Target, a CBS domain-containing protein from Myxococcota: MLPRMSAKLPTLAGTMTPFPYSIPPGATLHEARKTMQEHGIHHLPVQRGDAILGMVATEDLLAAEARGDDFGSTSVAQVYVSDPYVVDLHAPLVGVVREIGRRRIDSAVVTREGKLAGIVTTTDICEAFADFLQEVAQPPPPGGSAA

Starting minibinder: SELREKLRRYRRLMREAYDRLEATDDPRERRAYIRQYVEAGGPYYDLFVELAFADDDDDDDDELWEEAKRGLAPAGPRYRAFRRLAEAEEARAR

Co-folded model of the target and the binder:
């Protein structure tokens, strides 16, 4: 079955989670874990002011715990990933999805004019894809013009 | 502009639904207000995306973006969580 030609393709801005929680590099691992747990999230952009420094994720906290790091005294600066994938919100979603796959990562930081605008995760991408598939699977609305 | 008026209207509906949700412990009312939040949130995000891609670079668009940023933070993660809850409820009802 061919997809509906009128179905809107997902955009990065429409797929991302806008205005995510973030964390300063001086915060403790305890604070990072607490923020993730309280809000049911797994990724935190690391910022100092408007500067995006990196990303800390649940897997980074699990690795730190396995090393025996003291979460009350170890800072986010000691564990965050300093080269996150950063993209402008106008970037085509297809390029972002391919790069996430190529890099074998699960998130990207999304910016507008260099400032944090959102985060896009593999969960976000899956949800956007499911929405798209559901839309293209629906019958076209009645009102067939002779075009 | 009409986009600004629609954006403000949907944001107001989201805020009202959230306030009502926080004011009740009744599970049926909470589910209804979560649905109302998601019903306004979907169009809000669609309009917000349209604004982000608008080919207008005047200062009013930057101010609206910053106003929407203040109104959405931390509403982005909240909308996603509530949408998942609403979808799970819909699946059980089938």

The site ran along the target's T11 to Y21 stretch, where a short helix led into a loop bearing P18, F19 and Y21. Helix 2 of the binder lay against target A13, P18, F19 and H90, and helix 3 set W65 among target F19, L89, R112 and A117. Helix 4 offered arginines to the target's acidic E127 and D131. All structures and binding effects described here are model predictions, and experiments might show something different.

The first mutant, R80K in helix 4, was a better predicted binder than the start and became the working design. The arginine had hydrogen-bonded to the backbone of target T15 and M16, packed on T17 and formed a salt bridge with E127. Lysine kept the backbone bonds and the packing but paired with target D124 instead. Its compact ammonium group may fit more easily between those carbonyls and a carboxylate, while the binder's R84 still served E127.

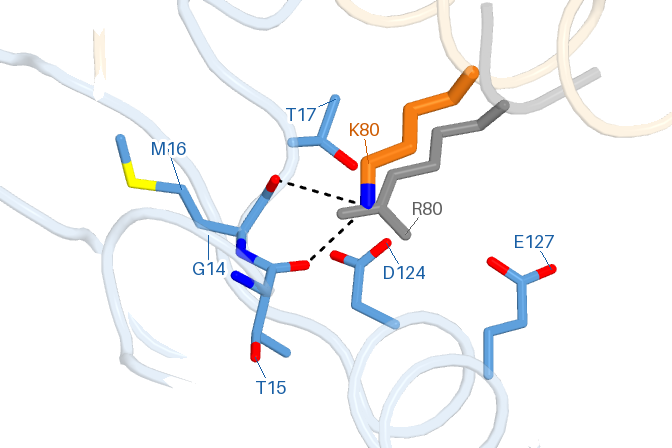
R80K beside target T15, M16, T17, D124 and E127, with the old side chain gray, the new one orange and target residues blue. In every panel, a dashed line is a polar contact in that particular model; the description keeps to bonds found in a majority of the models.

With A52I+R84K, predicted binding was weaker, and neither mutation was kept. In helix 2, isoleucine retained the alanine's backbone hydrogen bond to target H90 and its contact with L89, and also reached A13. In helix 4, K84 preserved the salt bridge to target E127. These contacts did not explain the loss, which could have come from either mutation.

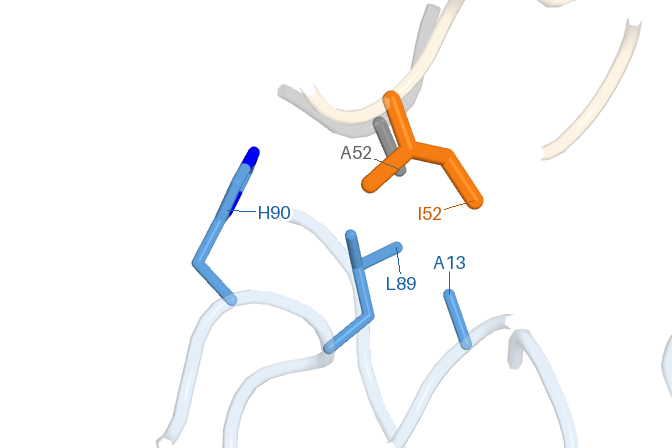
A52I with target A13, L89 and H90.

P77A+A81R, both in helix 4, gave a predicted gain and was carried forward. The proline had packed on target T17, P20 and Y21, whereas alanine held only Y21, and the binder's V49 lost contact with target A13. Position 81, previously without a steady partner, now brushed target E38, H39 and G40. A positive charge near E38 may have helped, but the pair's effects could not be separated.

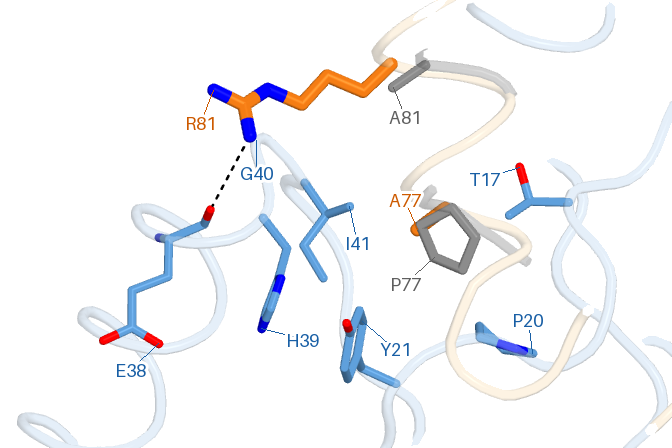
P77A+A81R near target T17, P20, Y21, E38, H39, G40 and I41.

W65R was a far poorer predicted binder and was dropped. The helix 3 tryptophan had packed on target F19, L89 and R112, but the mutant could not be placed on the target with confidence. Replacing a broad ring with a positive charge beside R112 probably both removed packing and introduced repulsion.

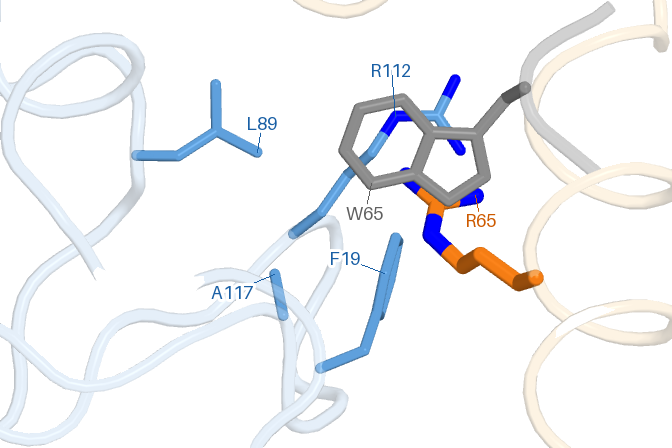
W65R, laid onto the earlier design's pose, with target F19, L89, R112 and A117.

Predicted affinity was much lower for A52G, so alanine stayed. Glycine lost the backbone hydrogen bond to target H90 and only grazed L89, H90 and R112, although the binder's V49 regained target A13. Glycine can make the same backbone bonds as alanine, so the likelier problem was that, with no side chain, it loosened this part of helix 2 and seated it poorly.

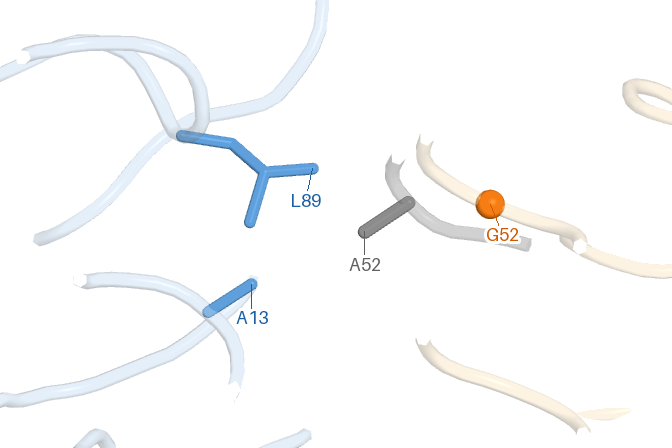
A52G beside target A13 and L89.

W65Y led to a large predicted loss and was also set aside. Tyrosine kept target R112 but lost F19 and L89. Helix 2 rearranged its contacts: V49 met target A13, F53 met L89, and A52 made a backbone hydrogen bond to R112, while Y45 lost its bond to the backbone of target G14. An aromatic ring alone was evidently not enough, and the full breadth of the indole seemed necessary to span this patch.

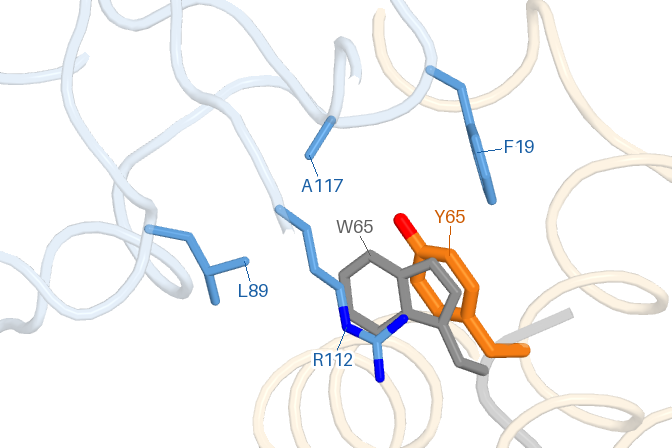
W65Y among target F19, L89, R112 and A117.

K6R left predicted binding essentially unchanged and was not adopted. Neither side chain at this helix 1 position made a steady contact with the target, and the charge was conserved.

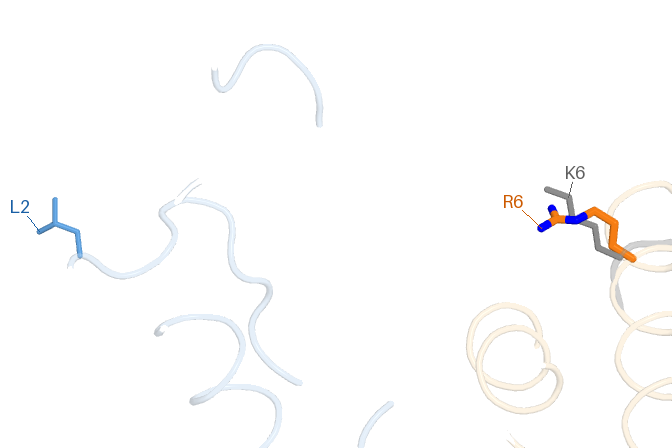
K6R with target L2.

For R81S, predicted affinity was lower, and the working design kept its arginine. Serine made no steady contact, giving up the glancing approach to target E38, H39 and G40. This suggested that a long, positive side chain was useful even at the rim, and that R81 had contributed to the earlier gain from P77A+A81R.

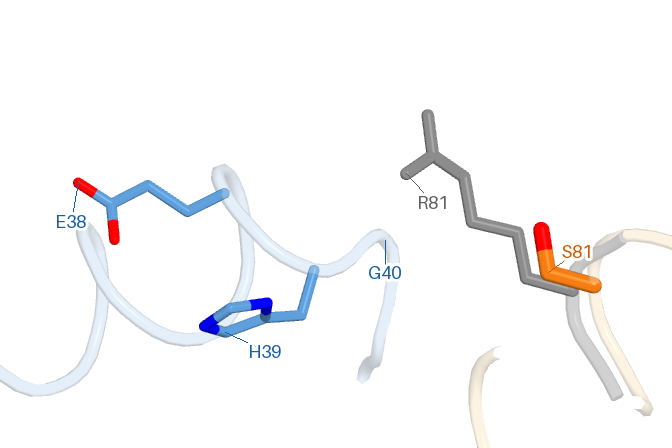
R81S near target E38, H39 and G40.

A52V+D61L was a better predicted binder and became the working design. Valine kept the backbone hydrogen bond to target H90 and packed on A13, L89 and H90. The binder's V49 regained target A13, while Y45 lost its packing on target G14 and its hydrogen bonds to the G14 and M16 backbone. Position 61, in helix 3, had no steady contact before or after. Valine may fill a hollow that glycine left empty and isoleucine perhaps crowded, but both valine and isoleucine came with a second mutation, so that size preference remained tentative.

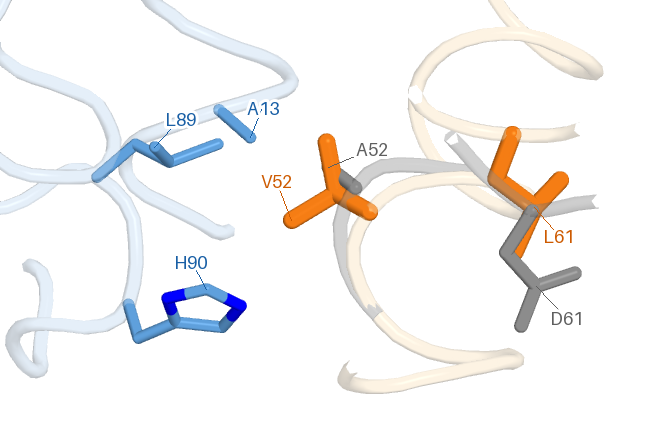
A52V+D61L, with target A13, L89 and H90.

Predicted binding was much weaker with K69A+R78F, which was discarded. In helix 3, K69 had packed on target F19, presumably through its aliphatic stem, and alanine made no steady contact. In helix 4, F78 skimmed target Y21, as the arginine had, and also H39. The binder's F48 lost target P18. Thinner packing around P18 and F19 was a plausible cause, though the mutant also gave up positive charge at both positions and neither mutation was tested alone.

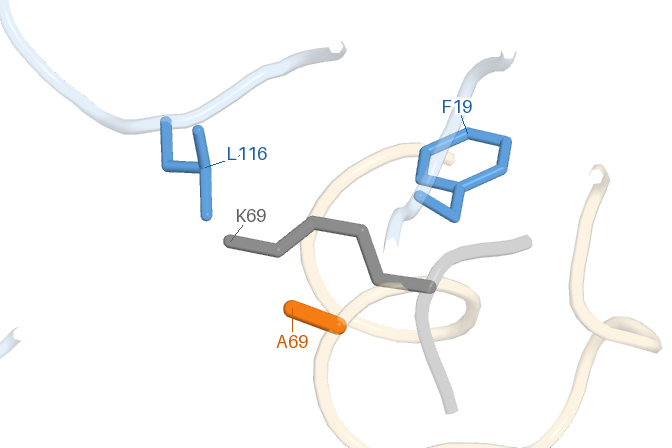
K69A with target F19 and L116.

F48S+A68I produced a large predicted loss and was not retained. The helix 2 phenylalanine had covered target M16, P18 and F19, but serine touched only F19. Position 68, in helix 3, packed on target F19 as either residue. The binder's V52 and F53 also lost target A13 and T11, respectively, and its E87 no longer lay close to the like-charged target D131. Stripping a large ring from a hydrophobic patch was the natural suspect, although crowding by isoleucine could not be excluded.

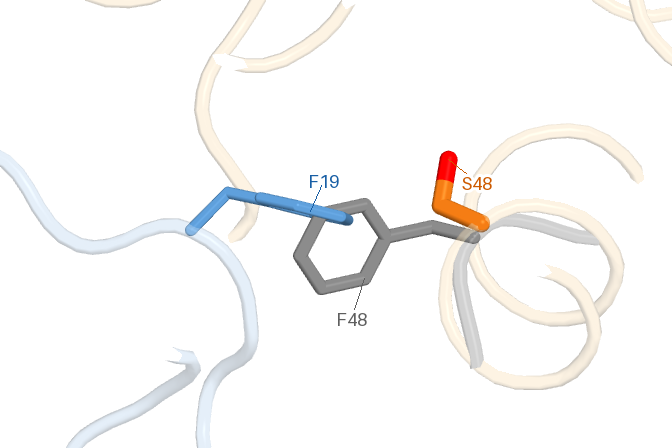
F48S beside target F19, with the old binder laid onto the new pose.

With A77E, predicted affinity stayed about the same, so alanine remained. Where alanine had touched only target Y21, glutamate packed on T17, P20, Y21 and I41 and hydrogen-bonded to the Y21 backbone. The binder's Y45 regained contacts with target G14 and M16, while V49 lost A13. The cost of partly burying a carboxylate may have offset the extra contacts.

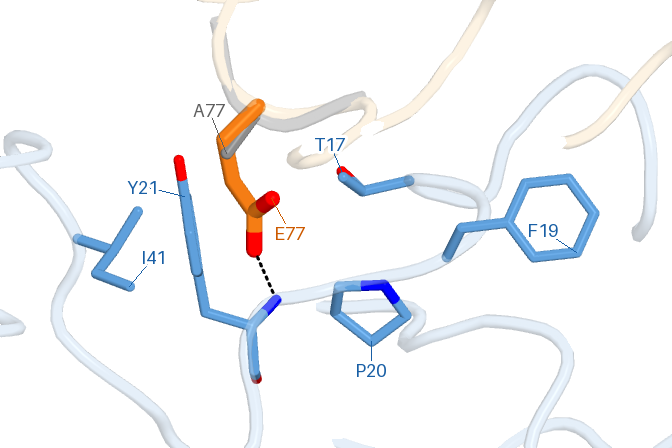
A77E among target T17, F19, P20, Y21 and I41.

K80H was a poorer predicted binder, and lysine was kept. Histidine bonded to the backbone of target M16 and packed on T17, but lost the T15 bond and the D124 salt bridge. The binder's V49 also left target A13. Shorter and mostly neutral, histidine apparently could not link the backbone carbonyls to an acidic residue as both lysine and arginine had.

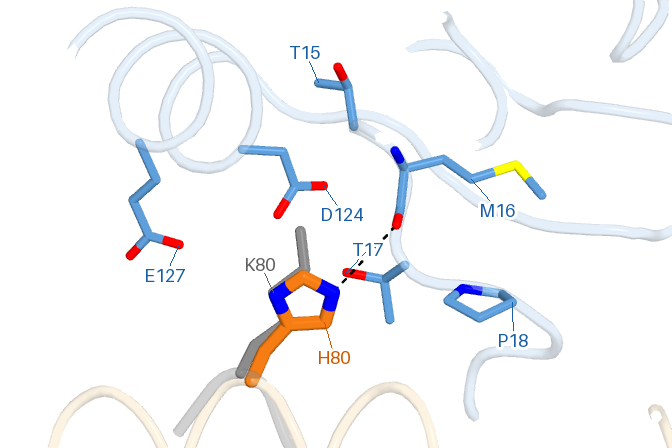
K80H with target T15, M16, T17, P18, D124 and E127.

Predicted binding was stronger for A75P, which became the working design. In the loop before helix 4, alanine had only brushed target F19, whereas proline packed on Y21. The binder's K80 gained a hydrogen bond to target T17, and E87 no longer sat near the like-charged target D131. Proline rings pack well against aromatics, and this one may also have stiffened the loop and helped position the helix.

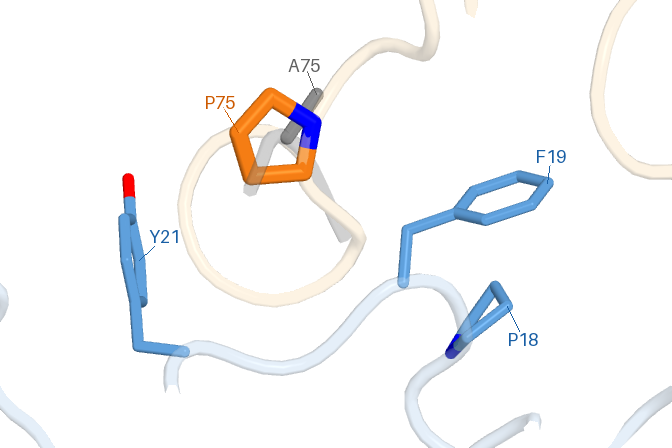
A75P near target P18, F19 and Y21.

P75Q gave a predicted loss, so proline stayed. Glutamine still packed on target Y21, leaving no obvious missing contact to blame. That both alanine and glutamine fared worse was consistent with proline's ring shape or backbone restraint mattering more than contact alone.

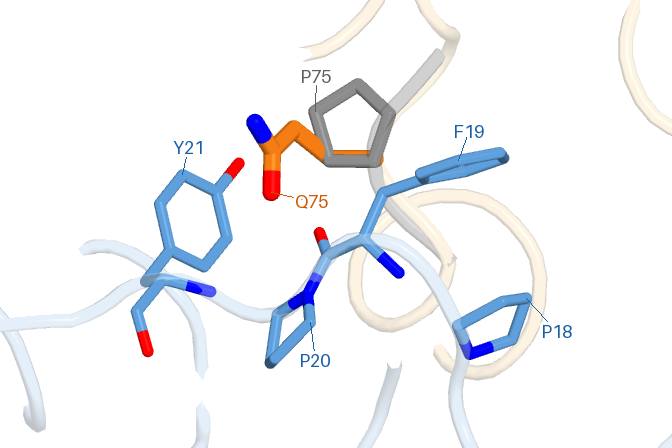
P75Q with target P18, F19, P20 and Y21.

The best design overall carried A52V+D61L+A75P+P77A+K80 in place of R80, together with A81R, and was a far better predicted binder than the start, with a confidently modelled interface. Its sequence was: SELREKLRRYRRLMREAYDRLEATDDPRERRAYIRQYVEAGGPYYDLFVELVFADDDDDDLDELWEEAKRGLAPPGARYKRFRRLAEAEEARAR

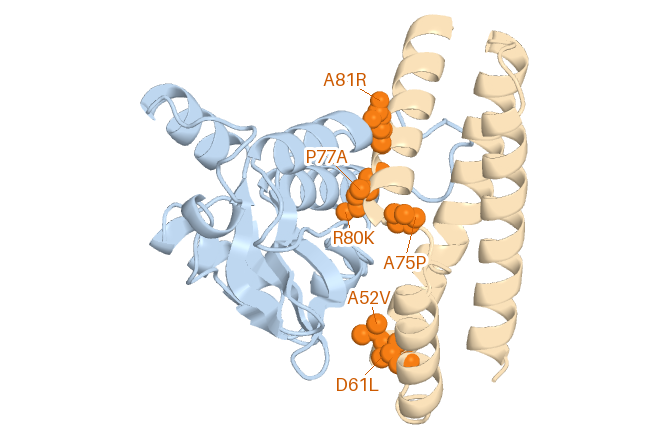
The final complex, with the target pale blue, the binder pale orange and side chains that differ from the start as orange spheres.

The predictions favored a hydrophobic cover over target M16, P18 and F19, built around the binder's F48 and W65 with help from Y45, L64 and A68. Tryptophan was clearly preferred at 65, where it spanned target F19 and R112. A modest hydrophobic side chain such as valine suited 52, against target A13, L89 and H90, and proline suited 75, against target Y21. In the final model, the binder's L61 packed on target R112, D62 formed a salt bridge with it, and K69 paired with target D50.

Along helix 4, the predictions favored long, positive side chains: K80 linking the target's T15 and M16 backbone to D124, R83 and R84 meeting target D131 and E127, and R81 at the rim. They disfavored glycine at 52, arginine or tyrosine at 65, histidine at 80, serine at 81 and glutamine at 75. On the evidence of paired mutations, shrinking 48 or 69 was also best avoided.